Student: The target is an archaeal MIP18 family-like domain-containing protein: MSMRQKRLQRRVLNVIRGWNDAHGTPLQNLIEGMEISDDATLTLHVCPSRPHCPCCLYDLQNLRENLLNTKGVERVQLEIVGIPDASRWTRTLNEE

The starting minibinder is: PEEFFRELARYLRRKLAEGGAAEFARSMLRLLIRMYRSIEDPEIAELYDRFFRVMQEVFKGYREETRDLMEEMERAMRERHQ

A model of the two together, with the target as the first chain:
Amino acid sequence: MSMRQKRLQRRVLNVIRGWNDAHGTPLQNLIEGMEISDDATLTLHVCPSRPHCPCCLYDLQNLRENLLNTKGVERVQLEIVGIPDASRWTRTLNEE
Amino acid sequence: PEEFFRELARYLRRKLAEGGAAEFARSMLRLLIRMYRSIEDPEIAELYDRFFRVMQEVFKGYREETRDLMEEMERAMRERHQ
């Protein structure tokens, strides 16, 4: 990972610092992976605290919006993992 | 399951109290509708019916700000339960 990508990663983590989801879990602890592409697409692999919870869905929507406003981020993709309905959540959250 | 819906209601009321309540209520309802329209499993759809009822009760003080989305969700539910 380049120095530019490492700097972007730090900015991303700073954006989510201090945020908790509806169940008291810091949002940064829900992130299981982070990838930054050459075109500044940020991909986060996220496991929600509870399956089927609309509160978790809203928290992740806010996360995506805040990350899109982060310097150096051109695009944000959330890849939901670890729940049965992951593909539906992924589609819903990444829809414009 | 009863505890899950109580937790939902507590979360919603907390978020309403944080300010921007009308915008929050609208965002929650838009997400609910988008998920609801994509759901194929009837058991999951029933769970979302229950989420909607909780949201109706919690957001009743914002009826003017949410009426269009409440009506949209009710239409989606009628279409599924034909």

Tutor: Every structure and outcome here is predicted, and none is measured.

Student: How does the Y11W/M28Y/I39Y/Y48T design bind in the model, compared with the start?

Tutor: It is predicted to bind far more weakly. Originally, binder Y11 rests against target A22 and C55 and hydrogen-bonds to D59, while binder M28 lies on target P54 and Y58. The new design cannot be placed reliably, so contacts cannot identify a culprit.

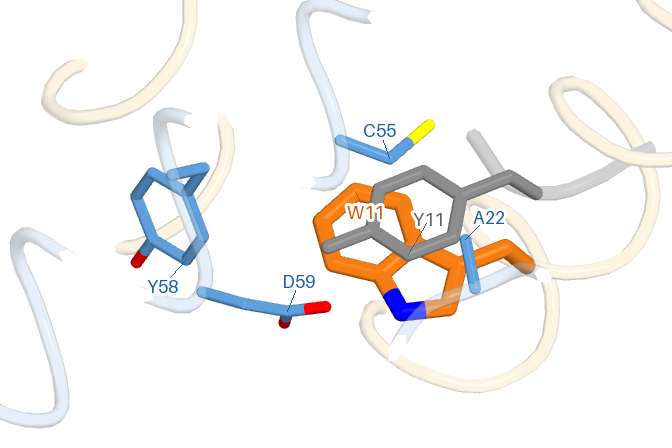
Y11W near target A22, C55, Y58 and D59, with the old side chain gray, the new one orange and target residues blue. Throughout, dashed lines are the polar contacts of just the one model drawn; a bond that most other predictions lack is treated as absent in the text.

Student: With Y11R/M28E/M35L, is the binder predicted to become less sticky?

Tutor: Yes, much less sticky in the model, and it sits differently. Binder R11 now reaches target Y58, N62 and E65, E28 only grazes the target, and residue 35 trades target L57, R88 and T92 for W89. A charge at 28 may suit the nonpolar patch poorly, but that mutation is not isolated.

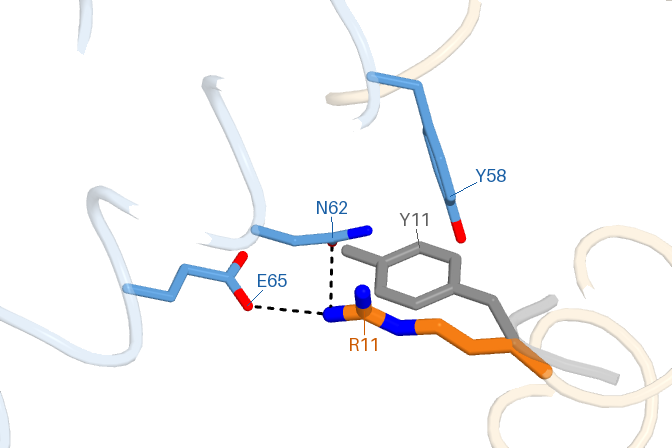
Y11R near target Y58, N62 and E65, with the old binder laid onto the new pose.

Student: Is E40Y expected to increase affinity?

Tutor: No, a decrease is expected. The binder's loop glutamate brushes target R88, whereas tyrosine finds no lasting partner, and binder S38 loses its backbone hydrogen bond to that arginine. A negative charge nearby may be useful.

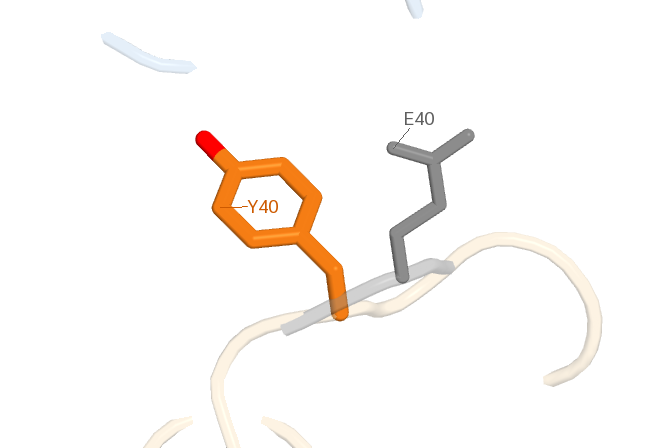
E40Y, with no target residue close enough to be drawn.

Student: Does F4Y/R14H/L47M hurt predicted binding?

Tutor: Yes, the predicted loss is large. Binder residue 4 keeps target R50 but swaps C53 for H23, residue 14 loses a glancing contact with target A22, and residue 47 stays on target H52. These modest shifts don't explain the drop.

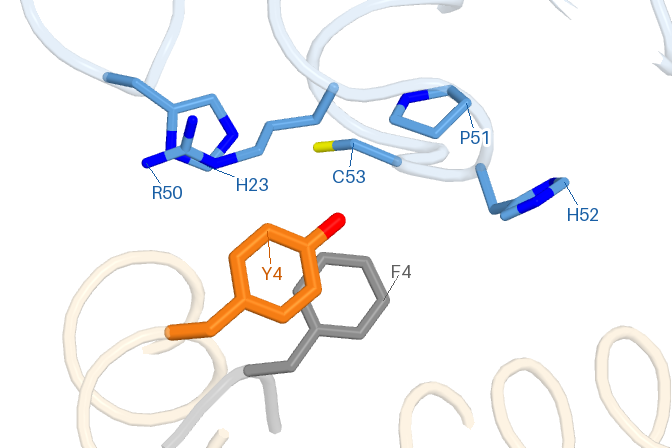
F4Y near target H23, R50, P51, H52 and C53.

Student: How does S38A/F51Y/H81R compare with the incumbent, still the starting design?

Tutor: It is predicted to bind more weakly. Binder A38 retains the hydrogen bond to target R88, which uses the backbone, and residue 81 stays off the interface. Binder Y51 keeps target P54 but leaves H52 for C53. Reduced cover of target H52 may contribute, though the cause is unclear.

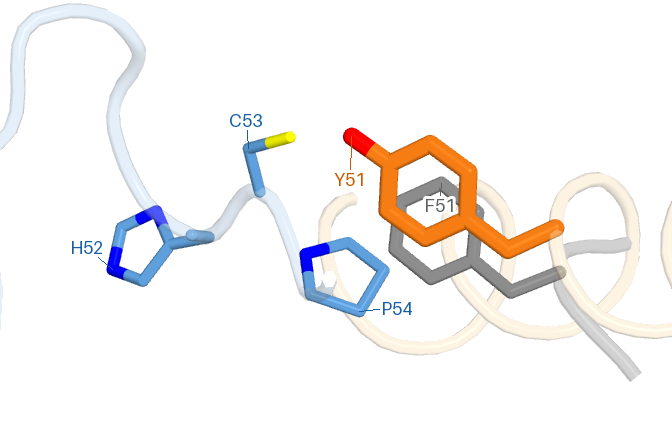
F51Y near target H52, C53 and P54.

Student: Does R34S make the modelled binder less sticky?

Tutor: Yes, it is predicted to be less sticky. R34, on the binder's second helix, lies against target T92 and hydrogen-bonds to its backbone. Serine loses both interactions, presumably because it is too short.

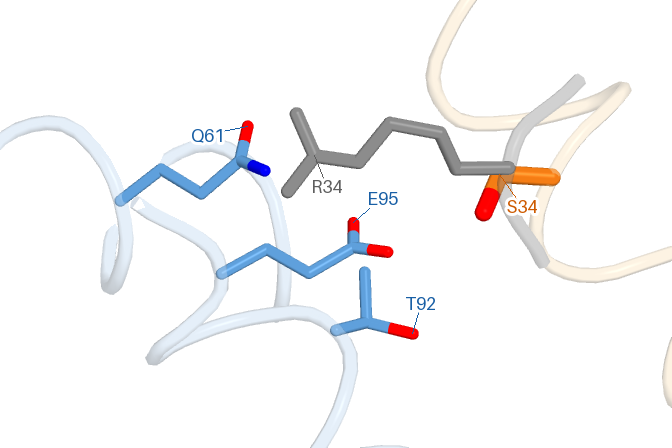
R34S near target Q61, T92 and E95.

Student: Should we expect higher affinity from E7Q/F24V/R34Q?

Tutor: No, a large decrease is expected. Neutralizing binder E7 removes its salt bridge with target R50, and valine at 24 scarcely reaches target Y58, where phenylalanine made ring contact. Binder Q34 still hydrogen-bonds to target T92. Lost charge pairing and lost packing could both matter.

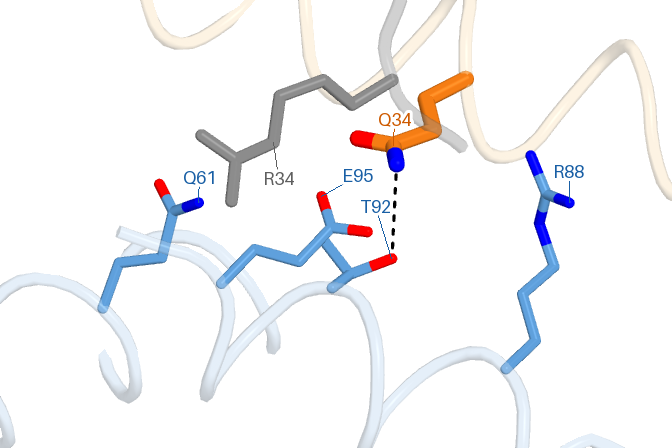
R34Q near target Q61, R88, T92 and E95.

Student: Does F5L/S27R/M28F hurt binding in the model?

Tutor: No, it is predicted to help, and this design becomes the incumbent. Where binder S27 leaned on target Y58, arginine reaches a hydrogen bond with target N62 and a salt bridge with E65. Binder F28 covers target P54 and Y58 as methionine did, and an aromatic face plausibly suits those rings. Residue 5 has no stable target contact either way. The gain belongs to the set.

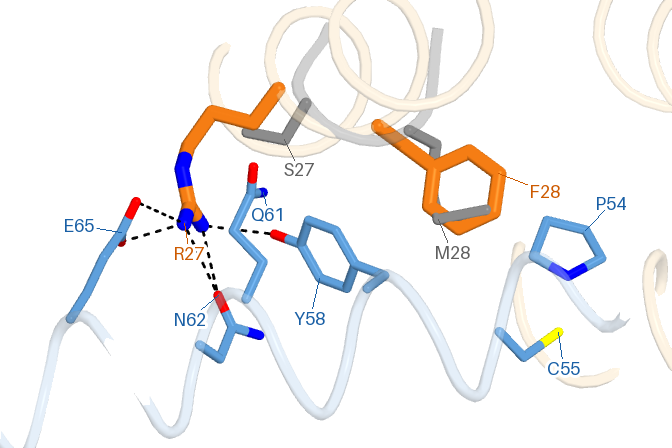
M28F and S27R near target P54, C55, Y58, Q61, N62 and E65.

Student: Describe how F28L/M35L/Y48L compares with this incumbent.

Tutor: Its predicted binding is far weaker. Binder L28 still covers target P54 and Y58, and L48 settles on P54. However, binder M35 spanned target L57, R88, W89 and T92, while leucine keeps only L57. The branched chain may fit poorly, although the other mutations could account for the loss.

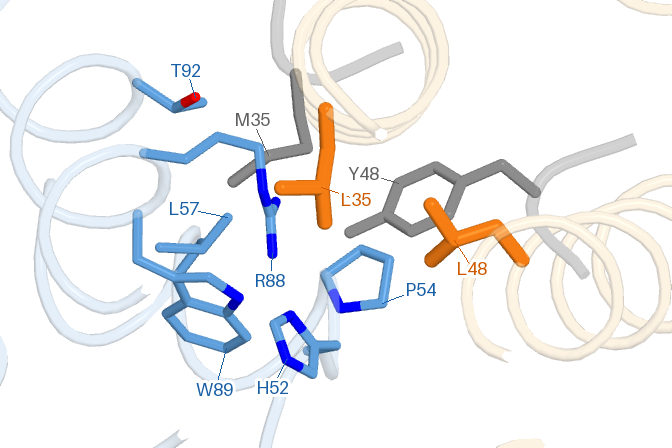
M35L and Y48L near target H52, P54, L57, R88, W89 and T92.

Student: With F4P/M35R/I39L, does predicted stickiness fall?

Tutor: No, the prediction is about equal, so the incumbent stays. Proline gives up binder F4's contacts with target R50, H52 and C53. Binder R35 keeps target L57 and forms a salt bridge with D85, which binder L39 also grazes. Gains and losses may cancel.

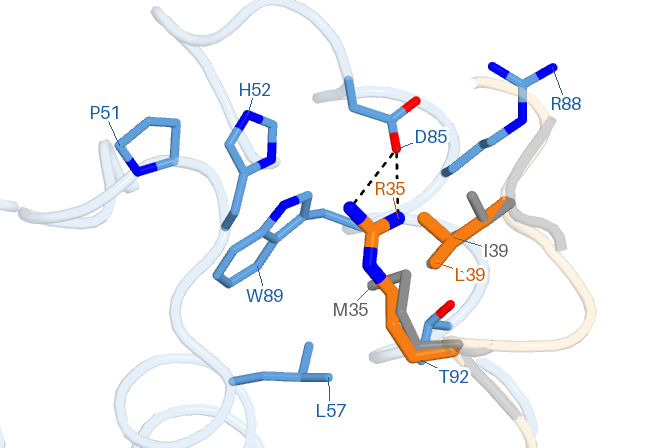
M35R and I39L near target L57, D85, R88, W89 and T92.

Student: Is K15Y/R34H/S38Q expected to raise affinity?

Tutor: No, a large fall is expected. Binder residue 15 stops packing against target Y58. Binder H34 hydrogen-bonds to target T92 and E95, but lacks arginine's salt bridge to E95 and bond to Q61. Binder Q38 adds bonds to target R91 and T92, apparently too little compensation.

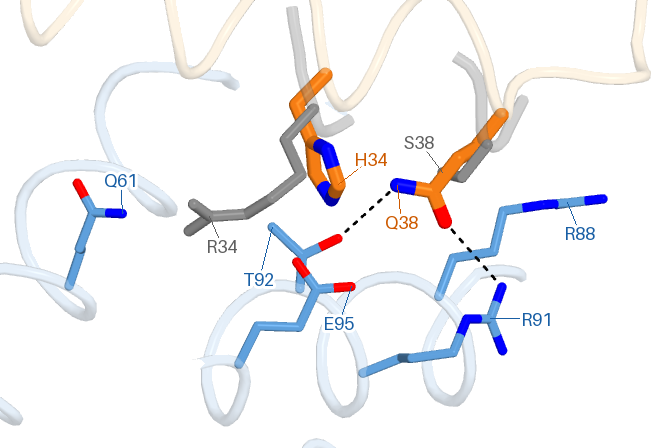
R34H and S38Q near target Q61, R88, R91, T92 and E95.

Student: Does Y48L alone hurt modelled binding?

Tutor: Yes, predicted binding suffers greatly. Both side chains, on the binder's third helix, only skim target H52 and P54, so direct contacts explain little. Elsewhere, binder L31 loses target Q61 and binder M35 loses target R88, suggesting that the tyrosine supports the neighboring helix. This mutation could also explain much of the F28L/M35L/Y48L result.

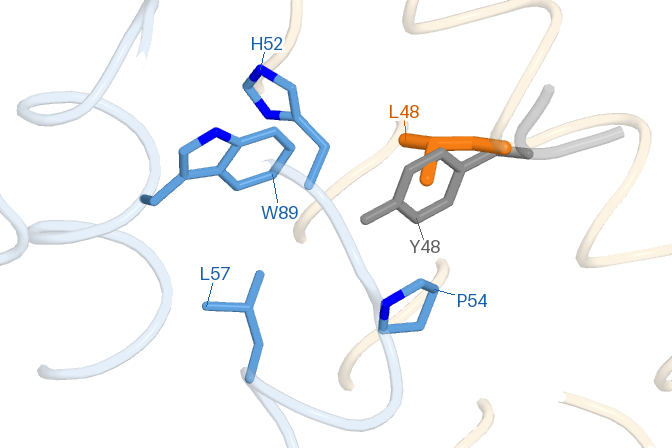
Y48L near target H52, P54, L57 and W89.

Student: How does R14M compare with the incumbent?

Tutor: It is predicted to bind about as well, and is not kept. Binder R14 only brushes target A22 and methionine has no regular partner, so there seems little to lose.

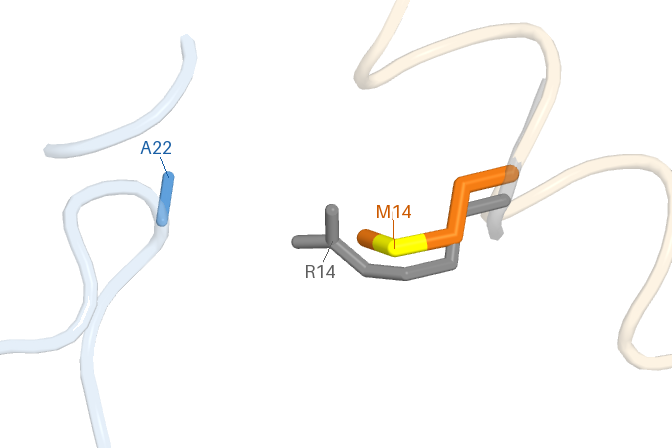
R14M near target A22.

Student: With I39L alone, is the binder predicted to be less sticky?

Tutor: No, it becomes stickier in the model and is the new incumbent. This binder loop residue grazes target R88 before and after, and leucine also brushes D85. Binder L8 takes over from L32 in touching target P54. Such light contacts don't clearly explain the gain.

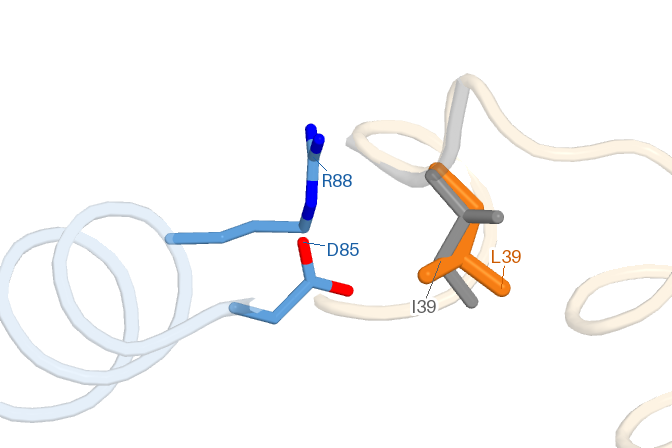
I39L near target D85 and R88.

Student: Is F4E expected to increase affinity?

Tutor: No, essentially no change is expected, and the incumbent stands. Binder F4 lies against target R50, H52 and C53, while glutamate holds on to none of them. That aromatic packing appears dispensable.

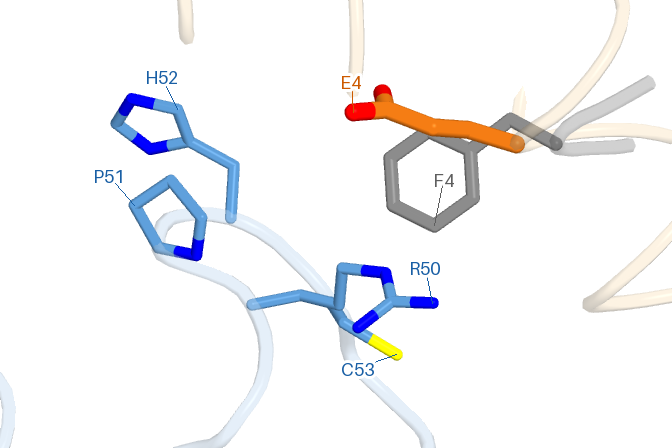
F4E near target R50, P51, H52 and C53.

Student: Does F4D/E7Y/S38Y hurt predicted binding?

Tutor: No, the prediction is essentially unchanged, and these mutations are not retained. Binder D4 hardly reaches target R50. Residue 7 exchanges its salt bridge to R50 for contacts with target A22, H23 and C55. Binder Y38 adds packing against target R91 and T92 and a hydrogen bond to E95. The added contacts may merely offset those lost.

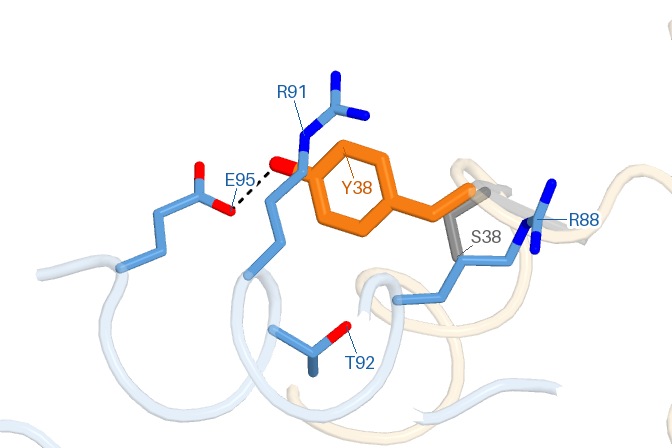
S38Y near target R88, R91, T92 and E95.

Student: How does F4E/L8A/L32F/F51Y compare with the incumbent?

Tutor: It is predicted to bind more tightly and takes over. Binder E4 now forms the salt bridge with target R50, while binder E7 turns to target H23. Binder A8 relinquishes target P54, but F32 presses on that proline where leucine only grazed it, and Y51 keeps contact with it. Shrinking one side chain while enlarging another may improve the fit, though no single mutation can be credited.

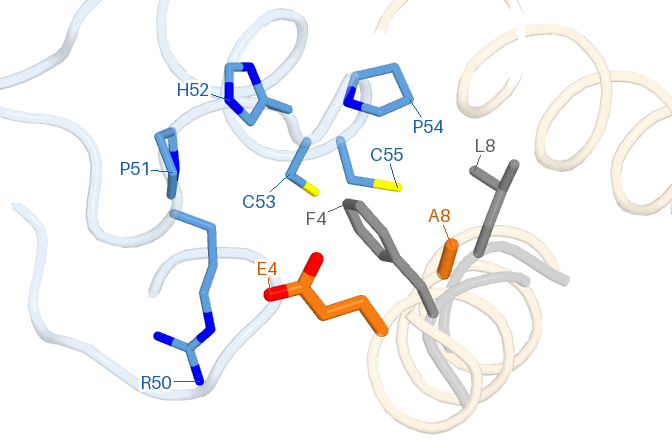
F4E and L8A near target R50, P51, H52, C53, P54 and C55.

Student: Which design is best overall?

Tutor: This one, which combines F4E/F5L/L8A/S27R/M28F/L32F/I39L/F51Y and is predicted to bind far better than the start: PEEELREAARYLRRKLAEGGAAEFARRFLRLFIRMYRSLEDPEIAELYDRYFRVMQEVFKGYREETRDLMEEMERAMRERHQ

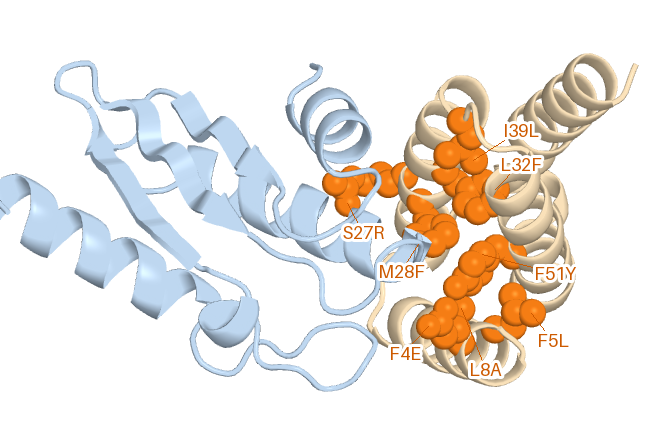
The final complex, with the target pale blue, the binder pale orange and side chains that differ from the start as orange spheres.

Student: What does this target want from a binder?

Tutor: The predictions favor aromatic and nonpolar cover over target P54, C55, L57 and Y58, supplied by binder Y11, F24, F28, L31, F32, M35 and Y51. Around it they favor complementary charges: binder R27 with target E65, R34 with target E95, E40 with target R88 and E4 with target R50. Single mutations support arginine at binder position 34, leucine at 39, glutamate at 40 and tyrosine at 48, while the other preferences rest on contacts and combined mutations. Positions 4 and 14 look tolerant.

The predictions argue against shortening binder R34 to serine, turning E40 into tyrosine and especially replacing Y48 with leucine, however slight its contacts look. A negative charge at 28, a small residue at 24 and leucine at 35 are also suspect, though each appears only alongside other mutations.